# Designing a nanobody against an Actinomycetes core-binding (CB) domain-containing protein

Target sequence: MSRDDVAAAQGALLRAVLAGADVPPGFDPEVVRVEAAALLGKRRRIVRDIDPETADALGDRFAELFAEYARGNPRRSGSRFREDAAAFAEWAVEHGHLPRARRRWWRKER

Starting nanobody, numbered sequentially rather than by an antibody scheme: QVQLVESGGGLVQAEGSLRLSCLVSGDIDGYIFMGWYRQAPGKQREFVARIYDNGNIRYADSVRGRFTISKDNSKKTLYLQMGSLQPEDTAVYYCRLISDDDYWGQGTQVTVSS

Predicted complex (target, then binder):
């Protein structure tokens, strides 16, 4: 396996873990799914801790909606938690799950 | 660059009190919250208390009424006043700060003897 083949396989693994893409050859799909679920859970809890008002407003649907958001919005290299929380809140408004609200105190002024 | 250094841990008898401190160095403008977490031997790290920059406070159910989180912005210090300590509170206690990034201290040991 060449260095280019290794880099391609690593990129495919990251897409599977972070964005739900197909599991590349040579990796156990069950291990990848467990890792992806763990990473999603950690990401969701950080967003809930940053913005509990949005999470509380969504109630029992928060976990499901966050998962939907995350599938279409994988974490970027170098992305920040404040940006992720703001993006989820905006996504929820744009998709009709929340009414548009005043800016949260924890968002940075642009 | 933010660094967190915990202090104030030690050995204390059951029903005793202890105050933990977390000194924050670096630029903390615009942080979202600071908090305390703990990890007992063989257990996962768990949430203890959190204070947001706007002053809102949250506690784990297991410590509500016994622990008090506070901060002193002039000293850039986060505190945890722990009262009515029990052996089950024995753990390494970690300071956390969430801003654009997630920062953790190295921890301070609290041991509560019966």
């Amino acid at each position: 396996m060449s260095r280019d083949d290794v880099a391609a396989a690593q990129g495919a693994l990251l897409r599977a873990v972070l964005a739900g893409a197909d599991v590349p050859p040579g990796f156990d799909p069950e291990v990848v799914r467990v890792e992806a679920a763990a990473l999603l859970g950690k990401r969701r809890r950080i967003v809930r801790d940053i913005d509990p008002e949005t999470a509380d407003a969504l109630g029992d649907r928060f976990a499901e909606l966050f998962a939907e958001y995350a599938r279409g919005n994988p974490r970027r290299s170098g992305s920040r938690f404040r940006e992720d929380a703001a993006a989820f809140a905006e996504w929820a408004v744009e998709h009709g799950h929340l009414p548009r609200a005043r800016r949260r105190w924890w968002r940075k002024e642009r | 660059q933010v660094q967190l250094v915990e202090s104030g841990g030690g050995l204390v008898q059951a029903e005793g009190s202890l105050r933990l401190s977390c000194l924050v160095s670096g630029d903390i403008d615009g942080y979202i919250f600071m908090g305390w977490y703990r990890q007992a031997p063989g257990k996962q790290r768990e949430f203890v208390a959190r204070i947001y920059d706007n002053g809102n406070i949250r506690y784990a159910d297991s410590v509500r009424g016994r622990f008090t989180i506070s901060k002193d912005n002039s000293k850039k210090t986060l505190y945890l006043q722990m009262g009515s300590l029990q052996p089950e509170d024995t753990a390494v206690y970690y300071c956390r700060l969430i801003s654009d990034d997630d920062y953790w201290g190295q921890g301070t040991q609290v041991t509560v003897s019966s």

All structures and binding outcomes here are computed predictions, with no affinity measurements behind them.

## Round 1

Problem: The binder's Tyr52, in CDR2, hydrogen-bonds to the backbone of target Asp49 and rests against target Trp105. Its Asp102, in CDR3, contacts target Phe81. What do Y52Q and D102N do to the starting design, the first baseline?

Solution: Predicted affinity falls sharply, and no reliable pose emerges. Losing the aromatic ring may matter, but this pair cannot separate the edits. Neither is kept.

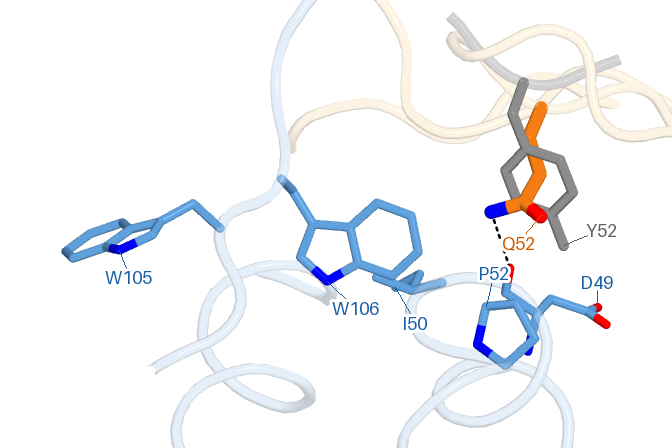
Y52Q near target Asp49, Ile50, Pro52 and Trp105, with the old side chain gray, the new one orange and target residues blue. The close-ups each come from a single predicted structure, whose polar contacts are dashed; only those that persist from model to model count as bonds in the text.

## Round 2

Problem: The binder's Ile32, in CDR1, lies against target Ile50 and Arg82. How does I32D fare with Y52R, which replaces the ring beside target Trp105?

Solution: The variant is far less likely to bind, by the model, and its placement is uncertain. Both edits put charges at largely nonpolar contacts, a plausible cost. The baseline stays.

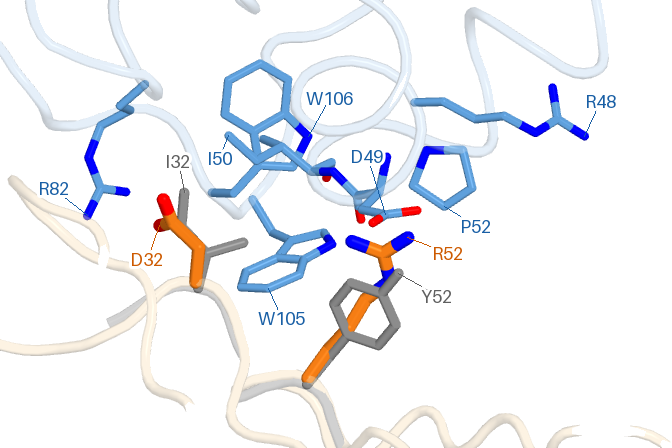
I32D and Y52R, laid onto the earlier pose, near target Asp49, Ile50, Arg82 and Trp105.

## Round 3

Problem: The binder's Phe33 (CDR1) touches target Asp49, and its Ile98 (CDR3) touches target Ile50. What follows from F33Y with I98Q?

Solution: The pair scores far below the baseline and is dropped. There is no trustworthy pose to inspect, though added polarity around target Ile50 could be responsible.

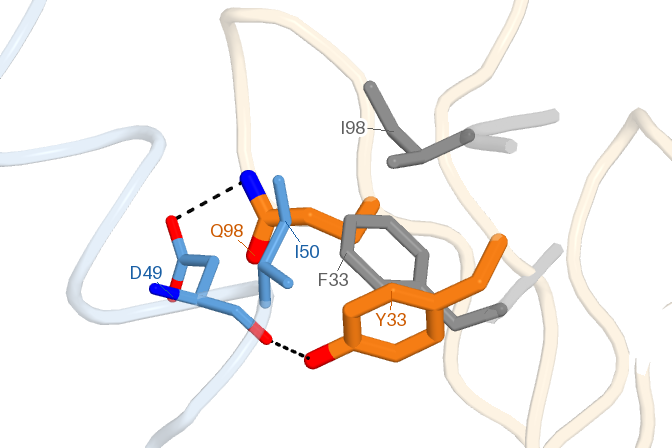
F33Y and I98Q near target Asp49 and Ile50.

## Round 4

Problem: What does D102N do alone, swapping the binder's acid beside target Phe81 for a neutral amide?

Solution: It is predicted to be very harmful, leaves no dependable pose and is discarded. The Phe81 contact does not explain why. This edit could account for round 1 by itself, leaving the effect of Y52Q unknown.

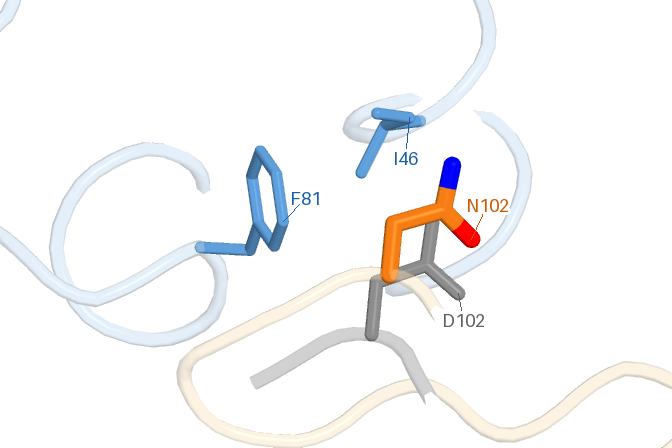
D102N near target Ile46 and Phe81.

## Round 5

Problem: The binder's Gly30, in CDR1, makes a backbone hydrogen bond to target Arg82, while its Tyr52 meets target Asp49 and Trp105. What about G30D with Y52W?

Solution: Predicted affinity rises, and this becomes the baseline. Asp30 forms salt bridges with target Arg82 and Lys108. Trp52 hydrogen-bonds to the backbone of target Ile50 and lies against target Pro52 and Trp105. Complementary charge and a broader ring may both help, though neither is tested alone.

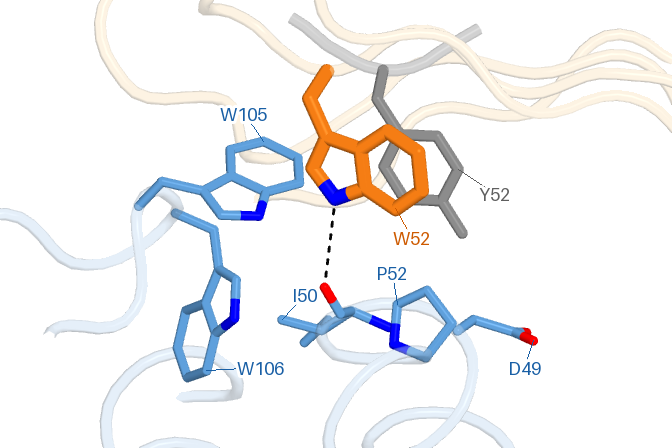
Y52W near target Asp49, Ile50, Pro52 and Trp105.

## Round 6

Problem: The binder's Asp29, in CDR1, has no stable contact, and its Phe33 now touches target Asp49 and Ile50. How do D29N and F33W compare?

Solution: They are computed to be strongly unfavorable and are not kept. Asn29 grazes target Lys108, and Trp33 hydrogen-bonds to the backbone of target Asp49. The pose shifts, breaking the salt bridge from binder Arg50 to Asp49, so the larger ring may not fit.

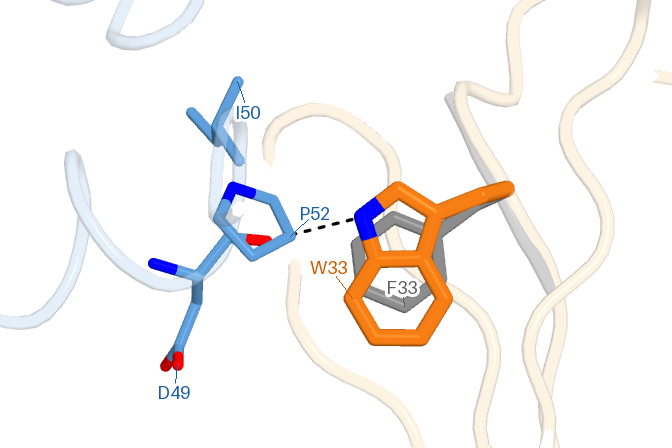
F33W near target Asp49, Ile50 and Pro52, with the old binder laid onto the new pose.

## Round 7

Problem: The binder's Ile28, in CDR1, makes no lasting contact, while its Ile98 sits against target Ile50 and Phe81. What comes of I28V with I98L?

Solution: The variant scores above the baseline and replaces it. Val28 has no steady partner either, and Leu98 keeps the same neighbors. Binder Tyr31 gains a backbone hydrogen bond to target Arg82, while binder Asp102 loses its packing with Phe81. Leucine may fit this nonpolar patch better, but the credit cannot be divided.

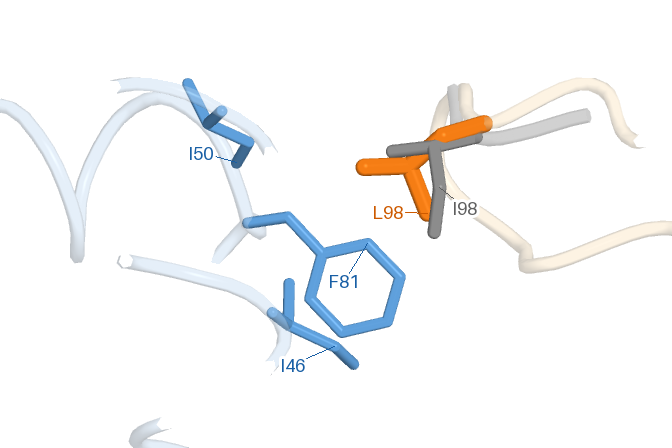
I98L near target Ile46, Ile50 and Phe81.

## Round 8

Problem: The binder's Asp29 still has no steady partner. What is the effect of D29F?

Solution: It is predicted to be harmless but no help, so Asp29 stays. Phe29 finds no partner either, although binder Asp30 gains a salt bridge to target Arg80. The position seems tolerant in this design.

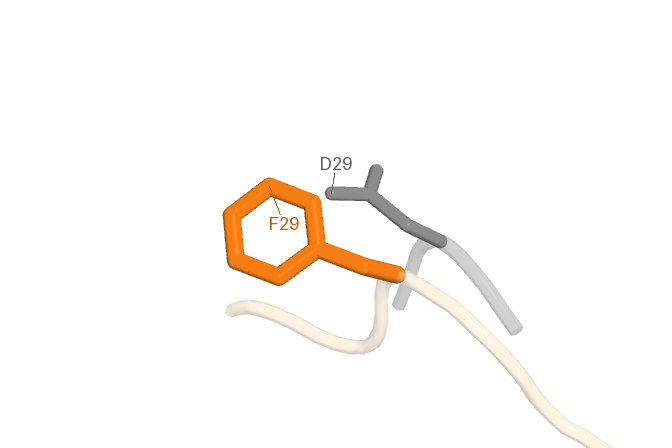
D29F, with no target residue close enough to be drawn.

## Round 9

Problem: The binder's Tyr31, in CDR1, reaches target Arg82 through a backbone hydrogen bond. What happens with Y31L?

Solution: The design is more likely to bind, by the model, and becomes the baseline. Leu31 keeps that bond, and binder Asp29 and Asp30 gain salt bridges to target Arg80. The benefit is probably indirect, with leucine letting the loop bring its acids closer.

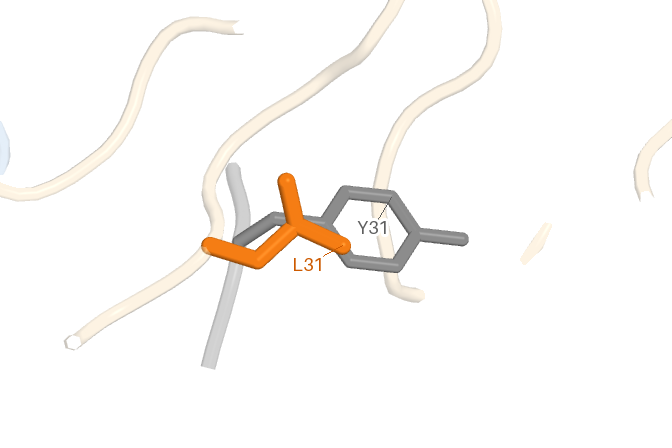
Y31L, with no target residue near enough to show.

## Round 10

Problem: The binder's Phe33 lies against target Asp49 and Ile50, and its Ser99, in CDR3, brushes target Phe81. How do F33K and S99R fare?

Solution: Predicted affinity falls steeply, with no credible pose, and both are dropped. Lysine might pair with Asp49 in principle, but it gives up the ring beside Ile50, and Arg99 adds positive charge near target Arg80 and Arg82. Either could hurt.

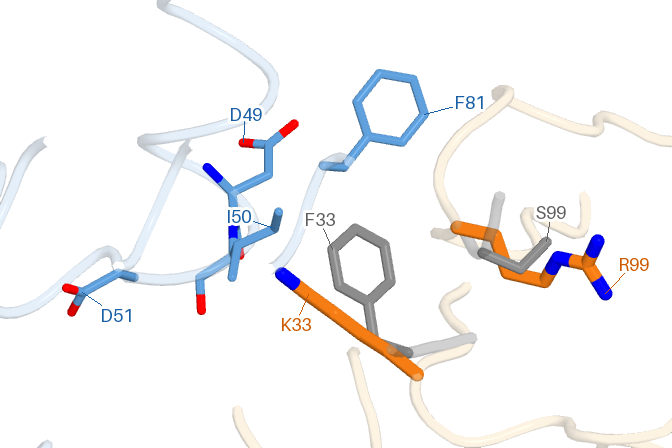
F33K and S99R, laid onto the earlier pose, near target Asp49, Ile50 and Phe81.

## Round 11

Problem: The binder's Ile32 contacts target Ile50, Phe81 and Arg82. Its Arg50, in CDR2, holds target Asp49 by a salt bridge and a hydrogen bond to the backbone. What do I32F and R50Y do?

Solution: The pair is predicted to be very harmful, so the baseline stands. Phe32 loses Phe81, and Tyr50 only skims Asp49. New contacts elsewhere, including binder Trp52 with target Trp106, apparently cannot offset losses such as the charge pair.

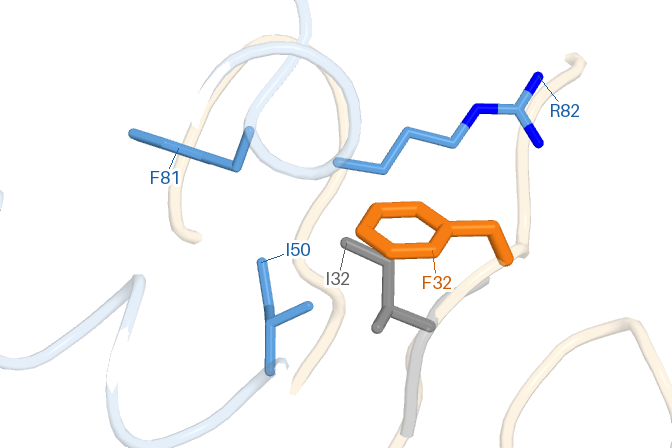
I32F near target Ile50, Phe81 and Arg82.

## Round 12

Problem: The binder's Leu98 nestles against target Ile46, Ile50 and Phe81, and its Phe33 against Asp49 and Ile50. What results from F33Y with L98S?

Solution: This variant scores far below the baseline and is set aside. In a shifted pose, both new hydroxyl-bearing residues hydrogen-bond to target Asp49, and Ser98 also to target Arg45. Binder Arg96 approaches the like-charged Arg45, and the salt bridges to target Arg80 disappear. Hydrogen bonds seem a poor trade for nonpolar packing here.

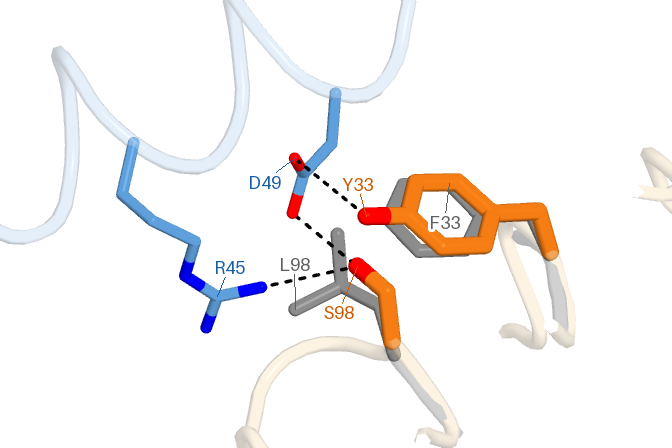
L98S and F33Y near target Arg45 and Asp49, with the old binder laid onto the new pose.

## Round 13

Problem: The binder's Arg58, in CDR2, touches target Pro52 and pairs with target Asp56. How does R58K fare with L98P, at the Ile46, Ile50 and Phe81 patch of the target?

Solution: The combination is computed to be highly unfavorable and is not kept. Lys58 pairs with target Glu53 instead. Pro98 retains only Ile50, and binder Ile32 loses Ile50 and Phe81. Thinner nonpolar packing is a likely cause, though R58K may contribute.

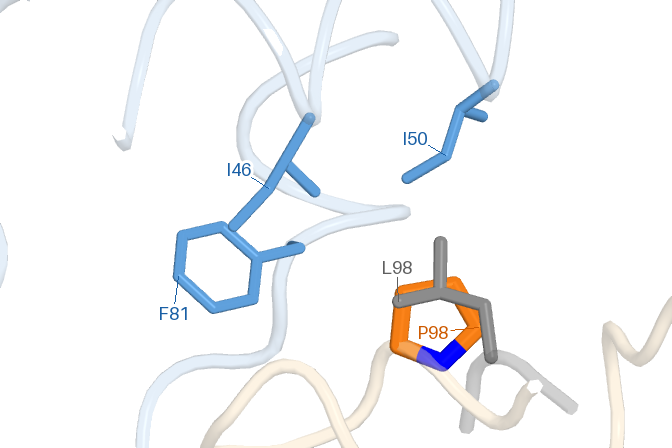
L98P near target Ile46, Ile50 and Phe81.

## Round 14

Problem: The binder's Asn56, in CDR2, has only a glancing contact with target Trp105. What does N56V change?

Solution: Predicted affinity stays about level, and the baseline is unchanged. Val56 settles against Trp105, but this contact, probably peripheral, adds little.

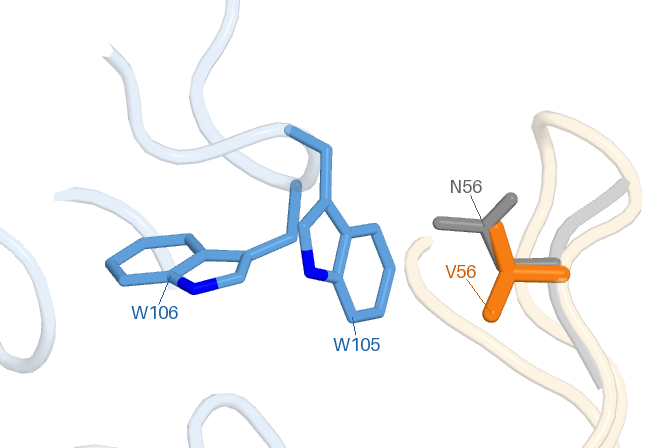
N56V near target Trp105 and Trp106.

## Round 15

Problem: The binder's Leu31 bonds through its backbone to target Arg82, and its Arg50 pairs with target Asp49. What about L31V with R50Q?

Solution: The variant is less likely to bind, by the model, and is dropped. Val31 keeps the backbone bond, but Gln50 has no stable contact, and binder Phe33 and Trp52 lose their links to target Ile50. As in round 11, the missing salt bridge is a suspect, though never isolated.

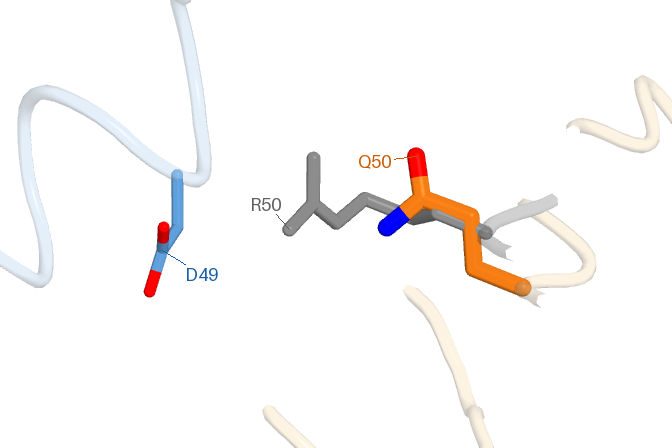
R50Q near target Asp49.

## Round 16

Problem: The binder's Leu98 meets target Ile46, Ile50 and Phe81. How does L98M, another nonpolar side chain, compare?

Solution: It scores below the baseline, so leucine stays. Met98 touches the same residues, while binder Asp30 loses its packing against target Arg80. The contacts explain little; perhaps flexible methionine fits less snugly.

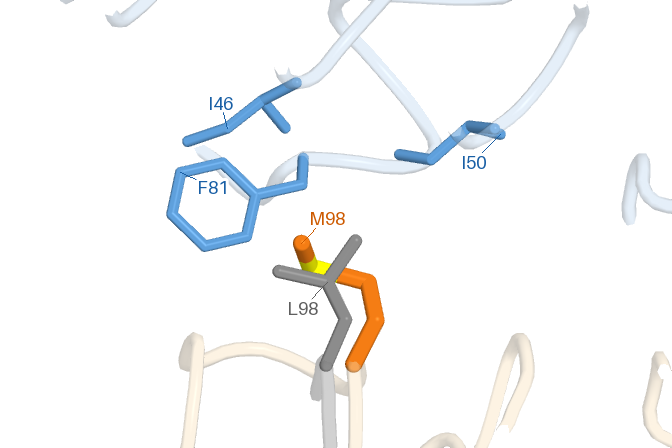
L98M near target Ile46, Ile50 and Phe81.

## Round 17

Problem: The binder's Asn54, in CDR2, has no persistent contact in the baseline. What does N54T bring?

Solution: The edit is computed to be neutral and is not carried forward. Thr54 hydrogen-bonds to the backbone of target Trp105 and touches Trp105 and Trp106. As in round 14, extra contact with this possibly mobile stretch earns little.

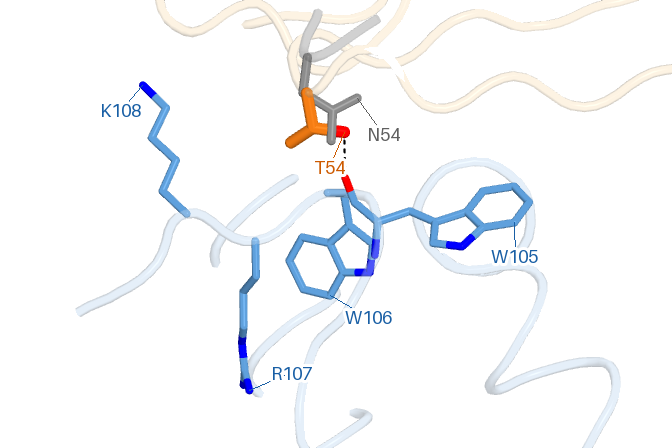
N54T near target Trp105, Trp106, Arg107 and Lys108.

## Round 18

Problem: The binder's Trp52 lies against target Pro52 and Trp105 and hydrogen-bonds to the backbone of target Ile50. What is the effect of W52N?

Solution: Predicted affinity falls a long way, and tryptophan stays. Asn52 hydrogen-bonds to target Glu109 instead, while binder Ile32, Phe33 and Arg50 each lose some packing. This single edit suggests that the large ring steadies the wider interface.

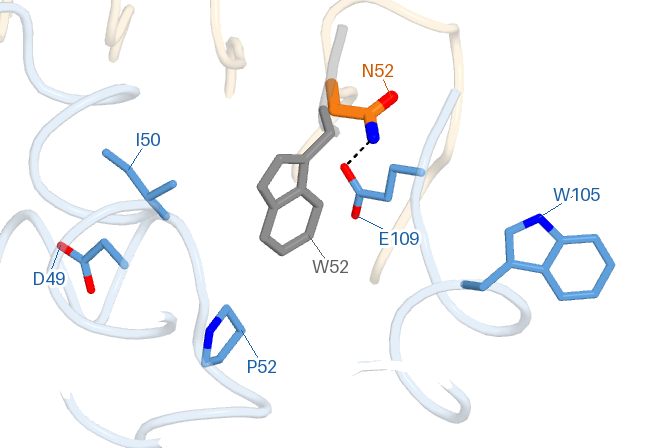
W52N near target Ile50, Pro52, Trp105 and Glu109.

## Round 19

Problem: The binder's Phe33 contacts target Asp49 and Ile50, and its Asp102 now lightly brushes target Ile46 and Phe81. What follows from F33N with D102G?

Solution: The design is far less likely to bind, by the model, and has no convincing pose. Losing either the ring or, as in round 4, the acid could be responsible. Neither edit is kept.

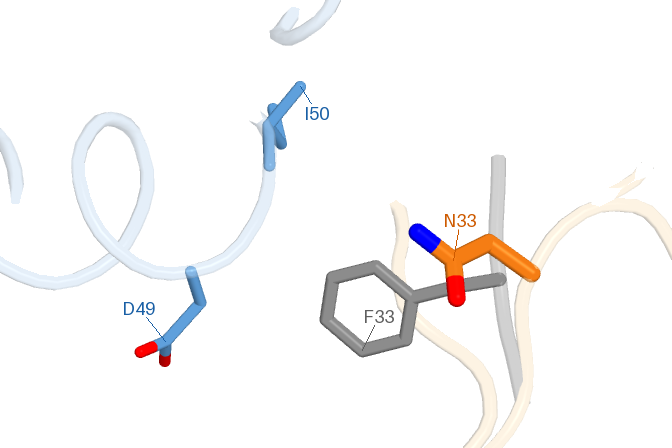
F33N, laid onto the earlier pose, near target Asp49 and Ile50.

## What this target wants

The best design is the round 9 baseline, carrying I28V, G30D, Y31L, Y52W and I98L. It scores far above the start, and its interface is predicted with confidence.

Final sequence: QVQLVESGGGLVQAEGSLRLSCLVSGDVDDLIFMGWYRQAPGKQREFVARIWDNGNIRYADSVRGRFTISKDNSKKTLYLQMGSLQPEDTAVYYCRLLSDDDYWGQGTQVTVSS

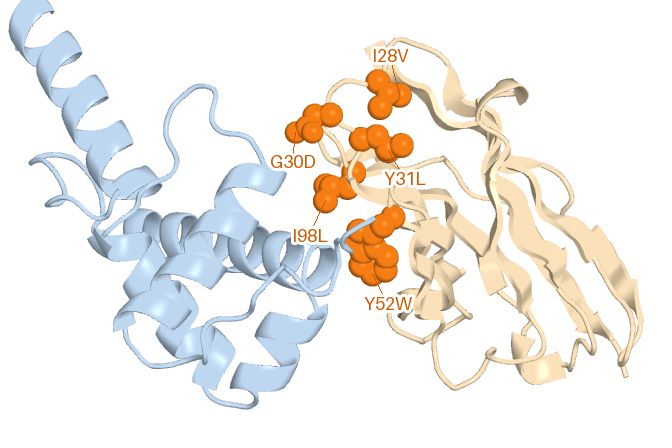
The final complex, with the target pale blue, the binder pale orange and side chains that differ from the start as orange spheres.

The predictions favor a nonpolar center. Binder Ile32, Phe33 and Leu98 cover target Ile50, with Leu98 also reaching Ile46 and Phe81. At binder position 52 they favor a large aromatic, with tryptophan spanning target Pro52 and Trp105.

Around this center they favor matched charges. Binder Asp30 pairs with target Arg80 and Arg82, helped by the more replaceable Asp29 and, apparently indirectly, by Leu31. Binder Arg50 and Arg96 pair with target Asp49, and binder Arg58 with target Asp56.

The predictions disfavor asparagine at binder positions 52 and 102, and methionine at 98. They also argue against polar residues at 32 or 98 and against replacing Phe33 or Arg50, though that evidence comes only from paired edits. Extra contacts from binder positions 54 and 56 bring no clear predicted gain.